# Nanobody edits against the ClpP proteolytic subunit

The target was the ATP-dependent Clp protease proteolytic subunit, from Actinomycetes.

Target sequence: MATVDPAAQDNYIYNRLLKERIIWLGSEVRDENANAICSQLLLLSAENPEKDIYLYINSPGGSVTAGMAIYDTMQFIPNDVVTVATGLAASMGQFLLSSGTKGKRYATPNARILMHQPPAASAARPPISRSRPS

Starting nanobody, with residues numbered sequentially along the chain: EVQLVESGGGLVQPGGSLRLSCAASGRTDSTIMDGWFRQAPGKGRELVASILWINGSTYYPDSVEGRFTISRDNAKRMVYLQMNSLRAEDTAVYYCAAVDLSGSSPSFSYWGQGTQVTVSS

Backbone model:
């Protein structure tokens, strides 16, 4: 019997999400969570290279170097990566949202997507939301 | 702020059925999981069902698998727990809960007041 108390709740939720191939970016992008996310991407890819992996994003952004590690891993693996913005996808969070597989980039109805100006390159088009019409 | 209100509890004979309802208001896009917990007297809270928003995937512990079903109706902002083949050990206060994504980790942060289910022998 699975019993969830407050102390064990986080492990249950994260494990439940990962079993459904859902990776959660719910905070500022930092080296520590980027390393965890990259490891989860690689693990899920190794378990099944043909099934989609879901990256849920609620993030104000953060470290560019950390974010590029996630981006490079998303591009490296053969899987489609479905990106879903909820709450906030800003700066590096918006970049990662737009880095999902074409046609598989979504936002929930109340998500806010905020783009910072690119520092030196021609601006890409703003991220395309693929959420259901509301 | 998310507010959850349970209804549908009551007294039922062993082998009977009940359907619990959870009305949600103030729900934001950050809710990714709904769940039902129960708490019998003198015991801790126990998860008895959960459902993910993204794909509708459900989870049940062995003690209720095959007897309980969680479902949701997004248009009505409702989450349900259908309880069949009820047993005396199912007697508890039942709570609906929602996972909050606003912190650094997901958690069941929103809870209803609870509804009593009593299975009389």
């Amino acid at each position: 019997m699975a019993t969830v108390d407050p102390a064990a709740q986080d492990n249950y939720i994260y494990n439940r999400l990962l079993k459904e191939r859902i990776i959660w970016l719910g905070s500022e992008v930092r080296d520590e969570n980027a390393n965890a996310i990259c490891s989860q991407l690689l693990l899920l890819s190794a378990e099944n290279p043909e099934k989609d992996i879901y990256l849920y994003i609620n993030s104000p952004g953060g470290s560019v170097t950390a974010g590029m590690a996630i981006y490079d891993t998303m591009q490296f693996i053969p899987n489609d990566v479905v990106t879903v913005a909820t709450g906030l996808a800003a700066s590096m969070g918006q970049f990662l949202l737009s880095s999902g597989t074409k046609g598989k980039r979504y936002a929930t109805p109340n998500a806010r997507i905020l783009m910072h100006q690119p520092p030196a390159a021609s601006a890409a088009r703003p991220p395309i939301s693929r959420s259901r019409p509301s | 702020e998310v507010q959850l209100v349970e209804s549908g509890g009551g007294l039922v004979q062993p082998g009977g059925s009940l359907r619990l309802s959870c009305a949600a208001s103030g729900r934001t896009d950050s809710t990714i999981m709904d769940g039902w917990f129960r708490q019998a007297p003198g015991k801790g809270r126990e998860l008895v069902a959960s459902i993910l928003w993204i794909n509708g995937s459900t989870y049940y512990p062995d003690s209720v698998e095959g007897r309980f079903t969680i479902s949701r109706d997004n248009a009505k902002r409702m989450v349900y727990l259908q309880m069949n083949s009820l047993r005396a050990e199912d007697t508890a206060v039942y709570y609906c809960a929602a996972v909050d994504l606003s912190g650094s980790s997901p958690s069941f942060s929103y809870w209803g007041q609870g509804t009593q289910v009593t299975v009389s022998s």

Every structure and every verdict on binding here was computed by a structure prediction model; nothing was measured in an assay.

## Y59S + P106V + S107R

After Y59S + P106V + S107R, the predicted affinity for the target was higher, and all three swaps were carried forward. In CDR2, the nanobody's Tyr59 had rested against the target's Tyr12; Ser59 sat against the target's Arg16 instead. In CDR3, Val106 kept Pro106's contacts with the target's Ile13 and Tyr14. Next to it, Arg107 made only light contact around the target's Pro6, Gln9, Asp10 and Ile13, much as Ser107 had. A positive charge near the negative Asp10 may have helped, but the three swaps came together, so none can claim the credit.

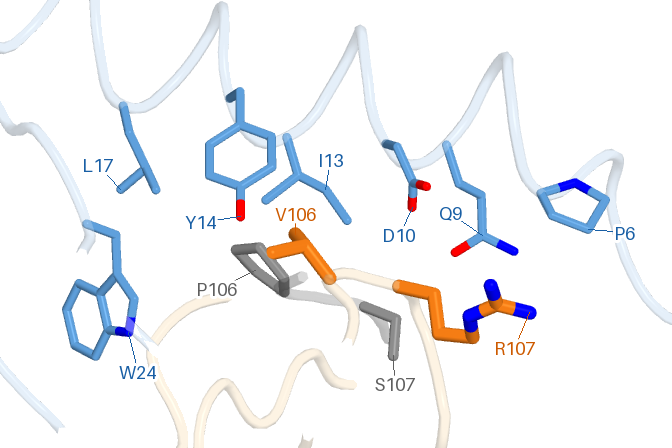
P106V and S107R with the target's Pro6, Gln9, Asp10, Ile13, Tyr14, Leu17 and Trp24; the old side chains are gray, the new ones orange and the target's residues blue. Each close-up shows one of several predicted models, with close polar atoms joined by dashes; the text follows the consensus of the predictions, so the two can differ.

## S30L + R107L

The binder was changed by S30L + R107L. What followed for predicted binding was no net effect, so the parent sequence stayed as it was. In CDR1, Ser30 had only brushed the target's Thr86, while Leu30 lay firmly against it. Leu107 likewise settled on the target's Pro6 and Gln9, which Arg107 had touched lightly. Perhaps the extra greasy contact just offset the lost positive charge.

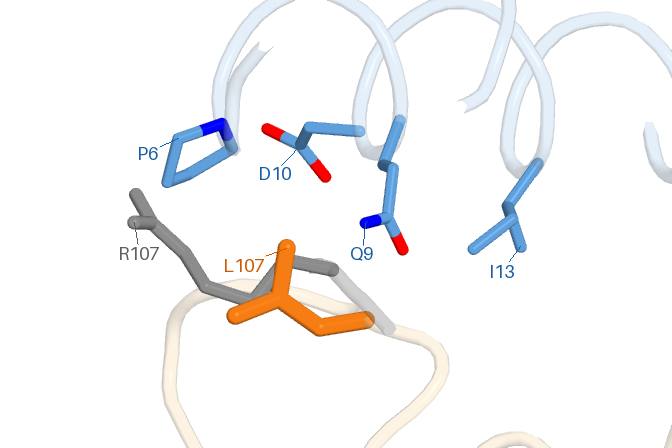
R107L beside the target's Pro6, Gln9, Asp10 and Ile13.

## D29L + S57Q + L101Y

For the D29L + S57Q + L101Y variant, predicted affinity for the target relative to the parent sequence fell sharply, and the swaps were dropped. The model gave no trustworthy placement, so the new side chains' contacts can't be read. Before the change, Asp29 in CDR1 met the target's Thr108 and Pro109, and Leu101 in CDR3 covered the target's Trp24. Ser57 in CDR2 bonded to the target's Arg16 through its backbone and to Glu20 through its side chain. Gln57 is bulkier than Ser and may have crowded that spot, though this variant can't separate the three swaps.

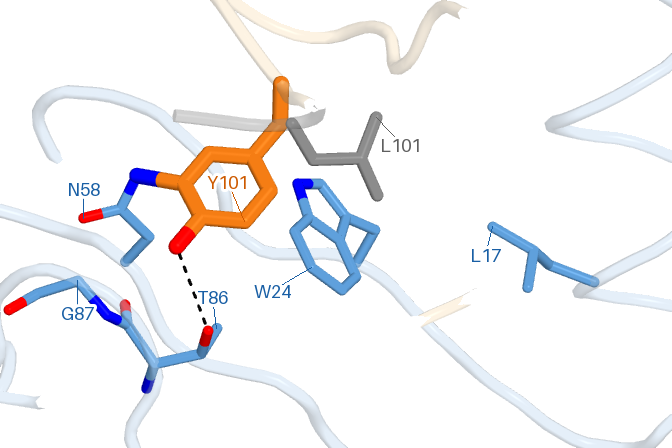
L101Y near the target's Leu17, Trp24, Asn58, Thr86 and Gly87.

## F108L

After F108L, the predicted affinity for the target was far lower, and the parent sequence stood. Here a single swap carried the whole effect. Phe108, in CDR3, had packed against the target's Gln9 and Ile13, and its backbone had hydrogen-bonded to Gln9. With Leu108 the model no longer settled on a reliable pose. Leu is greasy too, so the likely loss was the broad, flat aromatic ring.

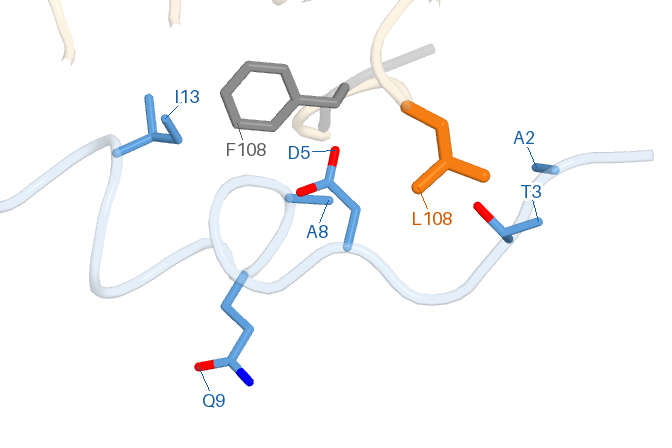
F108L with the target's Ala2, Thr3, Asp5, Ala8, Gln9 and Ile13.

## I32S + L101V

The binder was changed by I32S + L101V. What followed for predicted binding was severe impairment, and neither swap was kept. Ile32, in CDR1, had nestled against the target's Leu17 and Trp24, and Leu101 had shared Trp24 from CDR3. The variant's pose was too uncertain to show what replaced those contacts. Ser is small and polar, a poor substitute on a greasy surface, while Val is merely a shorter greasy side chain. The pair was tested together, so the blame can't be divided.

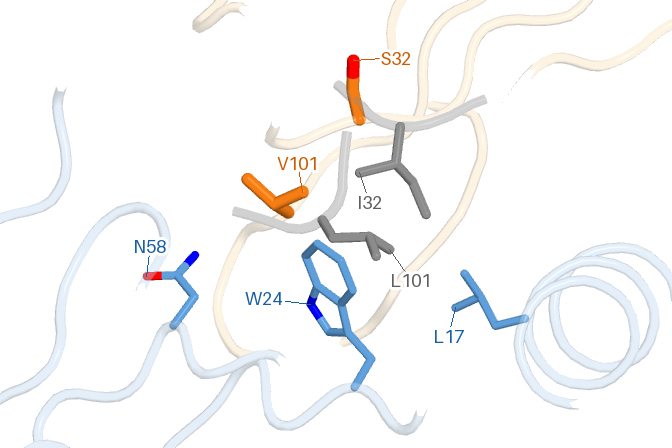
I32S and L101V near the target's Leu17, Trp24 and Asn58.

## V106F

For the V106F variant, predicted affinity for the target relative to the parent sequence rose, and Phe106 was carried forward. This swap stood alone, so the gain belongs to it. Val106 had touched the target's Ile13 and Tyr14. Phe106 kept both and extended to Asp10, Leu17 and Trp24, with a backbone-to-backbone hydrogen bond to Asp10 as well. The larger aromatic side chain probably covered more of this greasy patch.

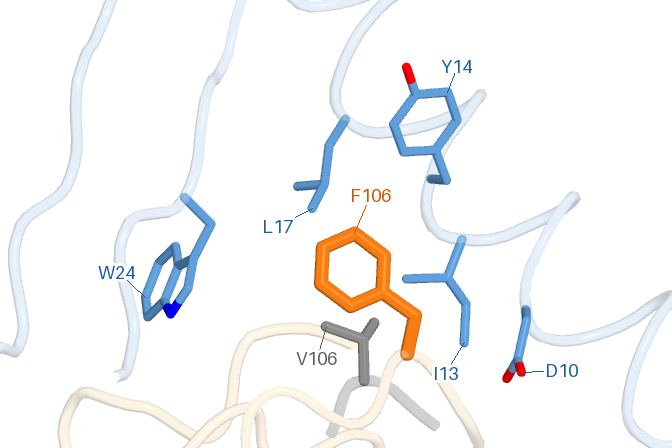
V106F with the target's Asp10, Ile13, Tyr14, Leu17 and Trp24.

## I54F + S57R + V99I

After I54F + S57R + V99I, the predicted affinity for the target was much lower, and the parent sequence was retained. Ile54, in CDR2, had sat on the target's Ile22 and Tyr56, and Val99, in CDR3, on Ile13. Ser57 had hydrogen-bonded to both Arg16 and Glu20 of the target. No dependable pose emerged for the variant. Arg57 would have brought a bulky positive charge close to the target's own Arg16, a plausible source of trouble, but the other two swaps may have contributed.

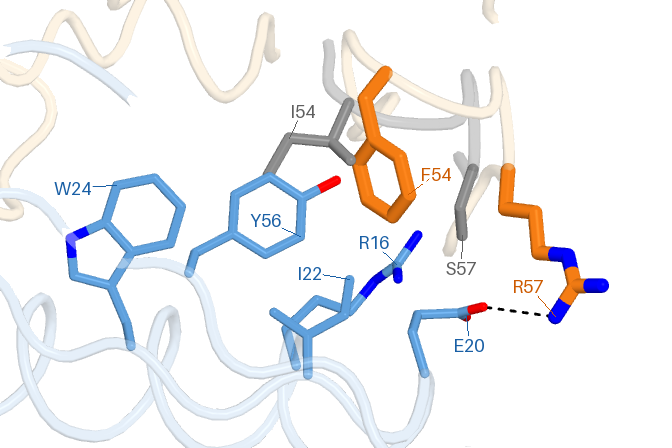
I54F and S57R with the target's Arg16, Glu20, Ile22, Trp24 and Tyr56.

## M33L + L52H

The binder was changed by M33L + L52H. What followed for predicted binding was a large impairment, so both swaps were set aside. Met33, in CDR1, had rested on the target's Ile13 and Arg16, and Leu52, in CDR2, on Leu17 and Glu20. The model could not place the variant with confidence. His is more polar than Leu and may have suited Leu17 poorly; M33L was the milder change, but it wasn't tested alone.

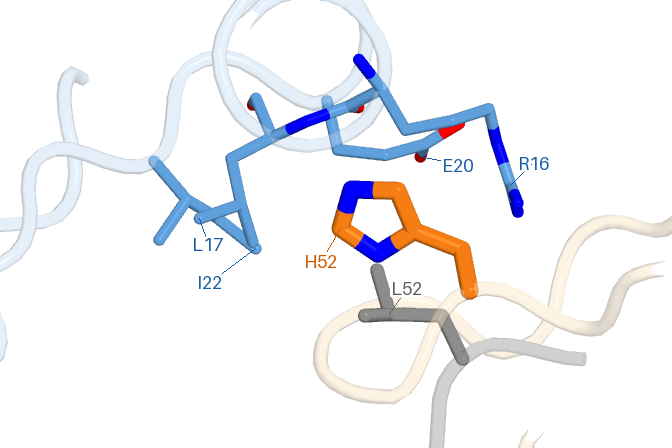
L52H near the target's Arg16, Leu17, Glu20 and Ile22, with the variant laid onto the earlier design's pose.

## N55R + S57D

For the N55R + S57D variant, predicted affinity for the target relative to the parent sequence dropped a long way, and the parent sequence was kept. Both residues lie in CDR2. Asn55 had hydrogen-bonded to the target's Glu20, while Ser57 had bonded to Glu20 and Arg16. Again, no convincing pose came back. Asp57 would have put a negative charge near Glu20, which may have repelled it. Arg55 had the opposite charge to Glu20, yet the pair still failed in the model.

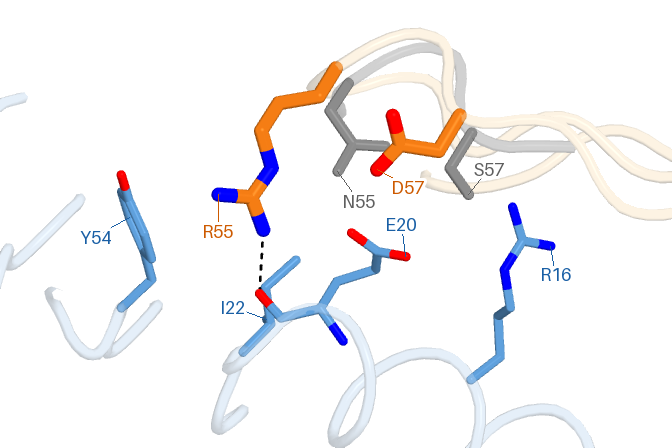
N55R and S57D with the target's Arg16, Glu20, Ile22 and Tyr54.

## M33F + L101T

After M33F + L101T, the predicted affinity for the target was lower, and the swaps were not kept. Phe33 held on to Met33's contacts with the target's Ile13 and Arg16. Thr101, however, lost Leu101's hold on Trp24, perhaps because it is smaller and more polar. Elsewhere, the nanobody's Ile54 let go of the target's Ile22, and Phe106 of Asp10. The contacts point towards position 101, without proving it.

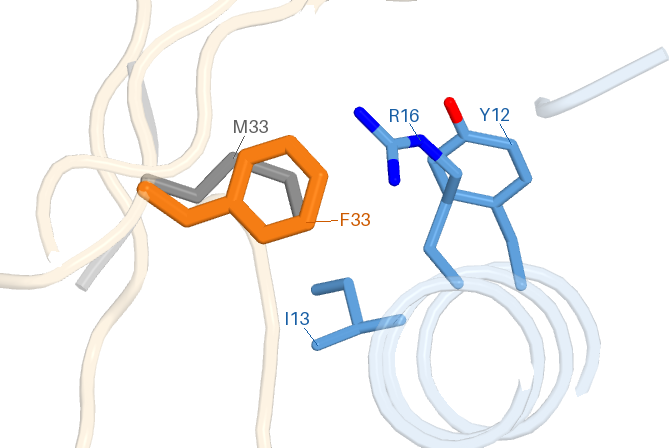
M33F beside the target's Tyr12, Ile13 and Arg16.

## D29G + S104W

The binder was changed by D29G + S104W. What followed for predicted binding was impairment, and the parent sequence went on unchanged. Asp29 had hydrogen-bonded to the target's Thr108; Gly29, with no side chain to offer, only grazed it. Trp104, in CDR3, gained a firmer contact with the target's Gly26, but that evidently didn't compensate. Ser57's hydrogen bond to the target's Arg16 also disappeared.

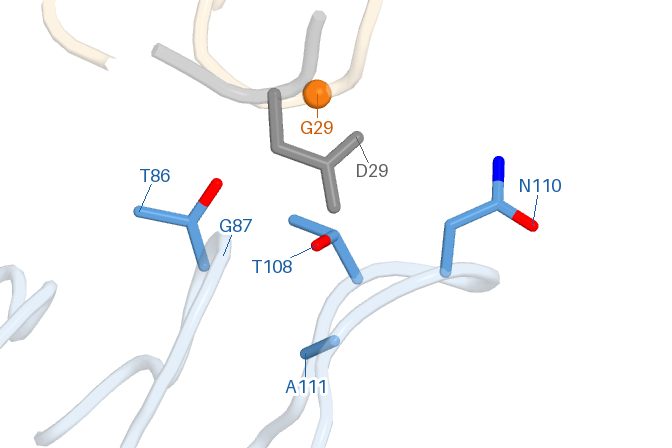
D29G near the target's Thr86, Gly87, Thr108, Asn110 and Ala111.

## R107Y + F108I

For the R107Y + F108I variant, predicted affinity for the target relative to the parent sequence fell heavily, and both swaps were rejected. Arg107 had made light contact around the target's Asp10, while Phe108 had covered Gln9 and Ile13. The variant had no reliable pose. Ile108, like Leu108 before it, was greasy but not aromatic, which may be why it failed; Tyr107's share remains unknown.

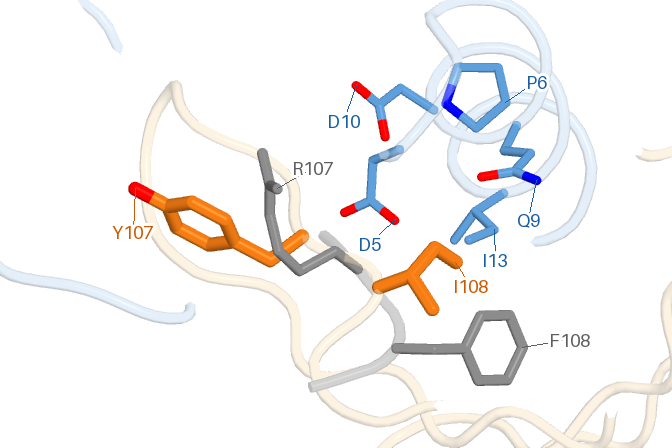
R107Y and F108I with the target's Asp5, Pro6, Gln9, Asp10 and Ile13.

## S50D + L101R

After S50D + L101R, the predicted affinity for the target was higher, and both swaps joined the parent sequence. In CDR2, Asp50 kept Ser50's hydrogen bond to the target's Tyr12 and formed a salt bridge with Arg16, a natural match of opposite charges. In CDR3, Arg101 gave up Leu101's contact with Trp24 and hydrogen-bonded to the target's Thr86. The gain came despite lost contacts from Asp29 to Thr108 and from Phe106 to Asp10. The two swaps' shares can't be separated.

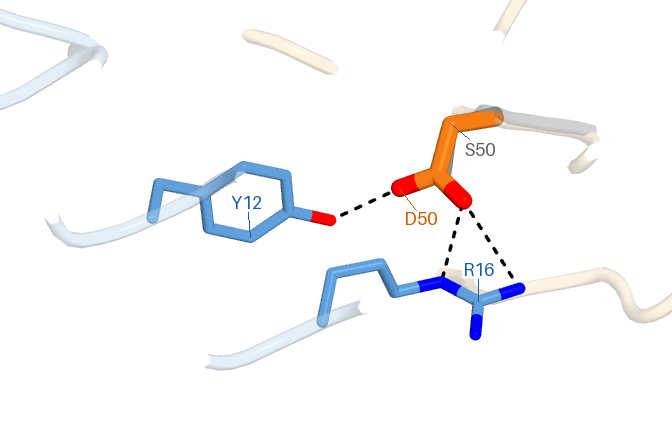
S50D with the target's Tyr12 and Arg16, the old binder laid onto the new pose.

## F108M

The binder was changed by F108M. What followed for predicted binding was impairment, though less drastic than with F108L, and Phe108 stayed. Met108 lost the backbone hydrogen bond to the target's Gln9 and the contact with Ile13, resting on Ala7 instead. Met33 picked up the target's Tyr12, without rescuing the design. Met is long and greasy, so once more the missing aromatic ring is the likeliest explanation.

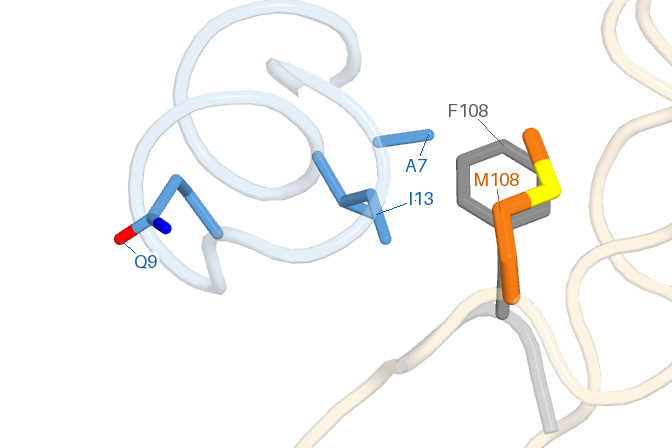
F108M near the target's Ala7, Gln9 and Ile13.

## V99K + G103H + F106S

For the V99K + G103H + F106S variant, predicted affinity for the target relative to the parent sequence fell steeply, and nothing was carried forward. Lys99 still touched the target's Ile13, and position 103 had no steady contact before or after. Ser106 hydrogen-bonded to the backbone of the target's Asp10 and Asn11, but lost Phe106's contacts with Ile13, Leu17 and Trp24. A small polar side chain probably couldn't replace that greasy cover, although three swaps were made at once.

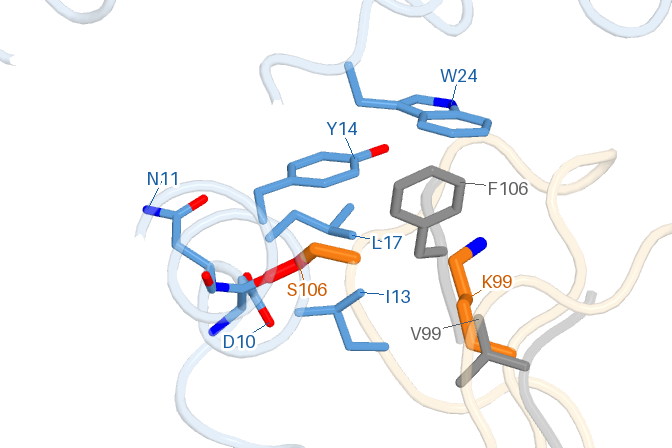
V99K and F106S with the target's Asp10, Asn11, Ile13, Tyr14, Leu17 and Trp24.

## W53V + I54M

After W53V + I54M, the predicted affinity for the target was higher, and both swaps were adopted. Neither Trp53 nor Val53, in CDR2, held a steady contact with the target. Met54 kept Ile54's contacts with the target's Ile22 and Tyr56 and added Leu17, perhaps thanks to its longer, flexible greasy side chain. W53V's contribution can't be read from the contacts.

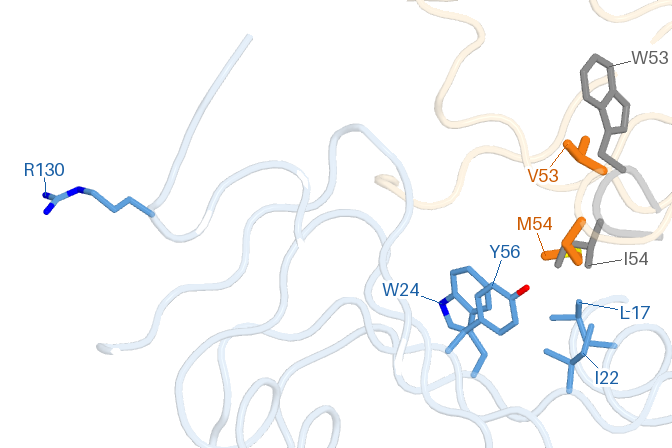
W53V and I54M near the target's Leu17, Ile22, Trp24, Tyr56 and Arg130.

## What this target wanted from a binder

That last variant was the overall best, predicted to bind far better than the starting nanobody.

Final sequence: EVQLVESGGGLVQPGGSLRLSCAASGRTDSTIMDGWFRQAPGKGRELVADILVMNGSTSYPDSVEGRFTISRDNAKRMVYLQMNSLRAEDTAVYYCAAVDRSGSSFRFSYWGQGTQVTVSS

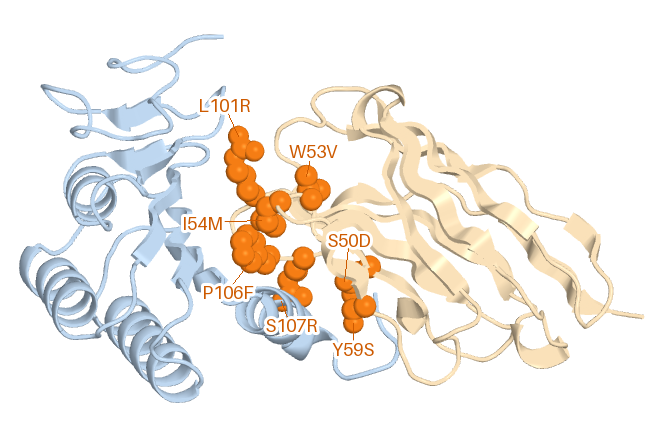
The whole final complex, with the target pale blue, the binder pale orange and the side chains that differ from the start shown as orange spheres.

The predictions favored an aromatic anchor at position 108, over the target's Gln9 and Ile13: Leu and Met each failed there alone, and Ile failed in a pair. Position 106 wanted a large aromatic side chain across Ile13, Tyr14, Leu17 and Trp24. Phe beat Val outright, and Ser appeared in a losing set.

In CDR2, the pattern was charge and fit. Asp50 suited the target's Arg16, and Met54 suited the greasy surface of Leu17, Ile22 and Tyr56, though each arrived with a partner. Position 57 was best left as small, polar Ser beside Arg16 and Glu20, since Gln, Arg and Asp all sat in sets that failed badly. Asn55 and Leu52 also looked worth keeping, on thinner evidence.

Position 101 was less settled. Tyr, Val and Thr each belonged to losing combinations, while Arg came in with a winning one and, in the final model, touched both Trp24 and Thr86. Position 107 tolerated Arg or Leu, although the final model paired Arg107 with the target's Asp10. In CDR1, the predictions leaned towards keeping Asp29, greasy Ile32 and Met33, but every test there involved company.

The main things to avoid, then, were trimming the aromatic side chains at 106 and 108, and adding bulk or charge at 57.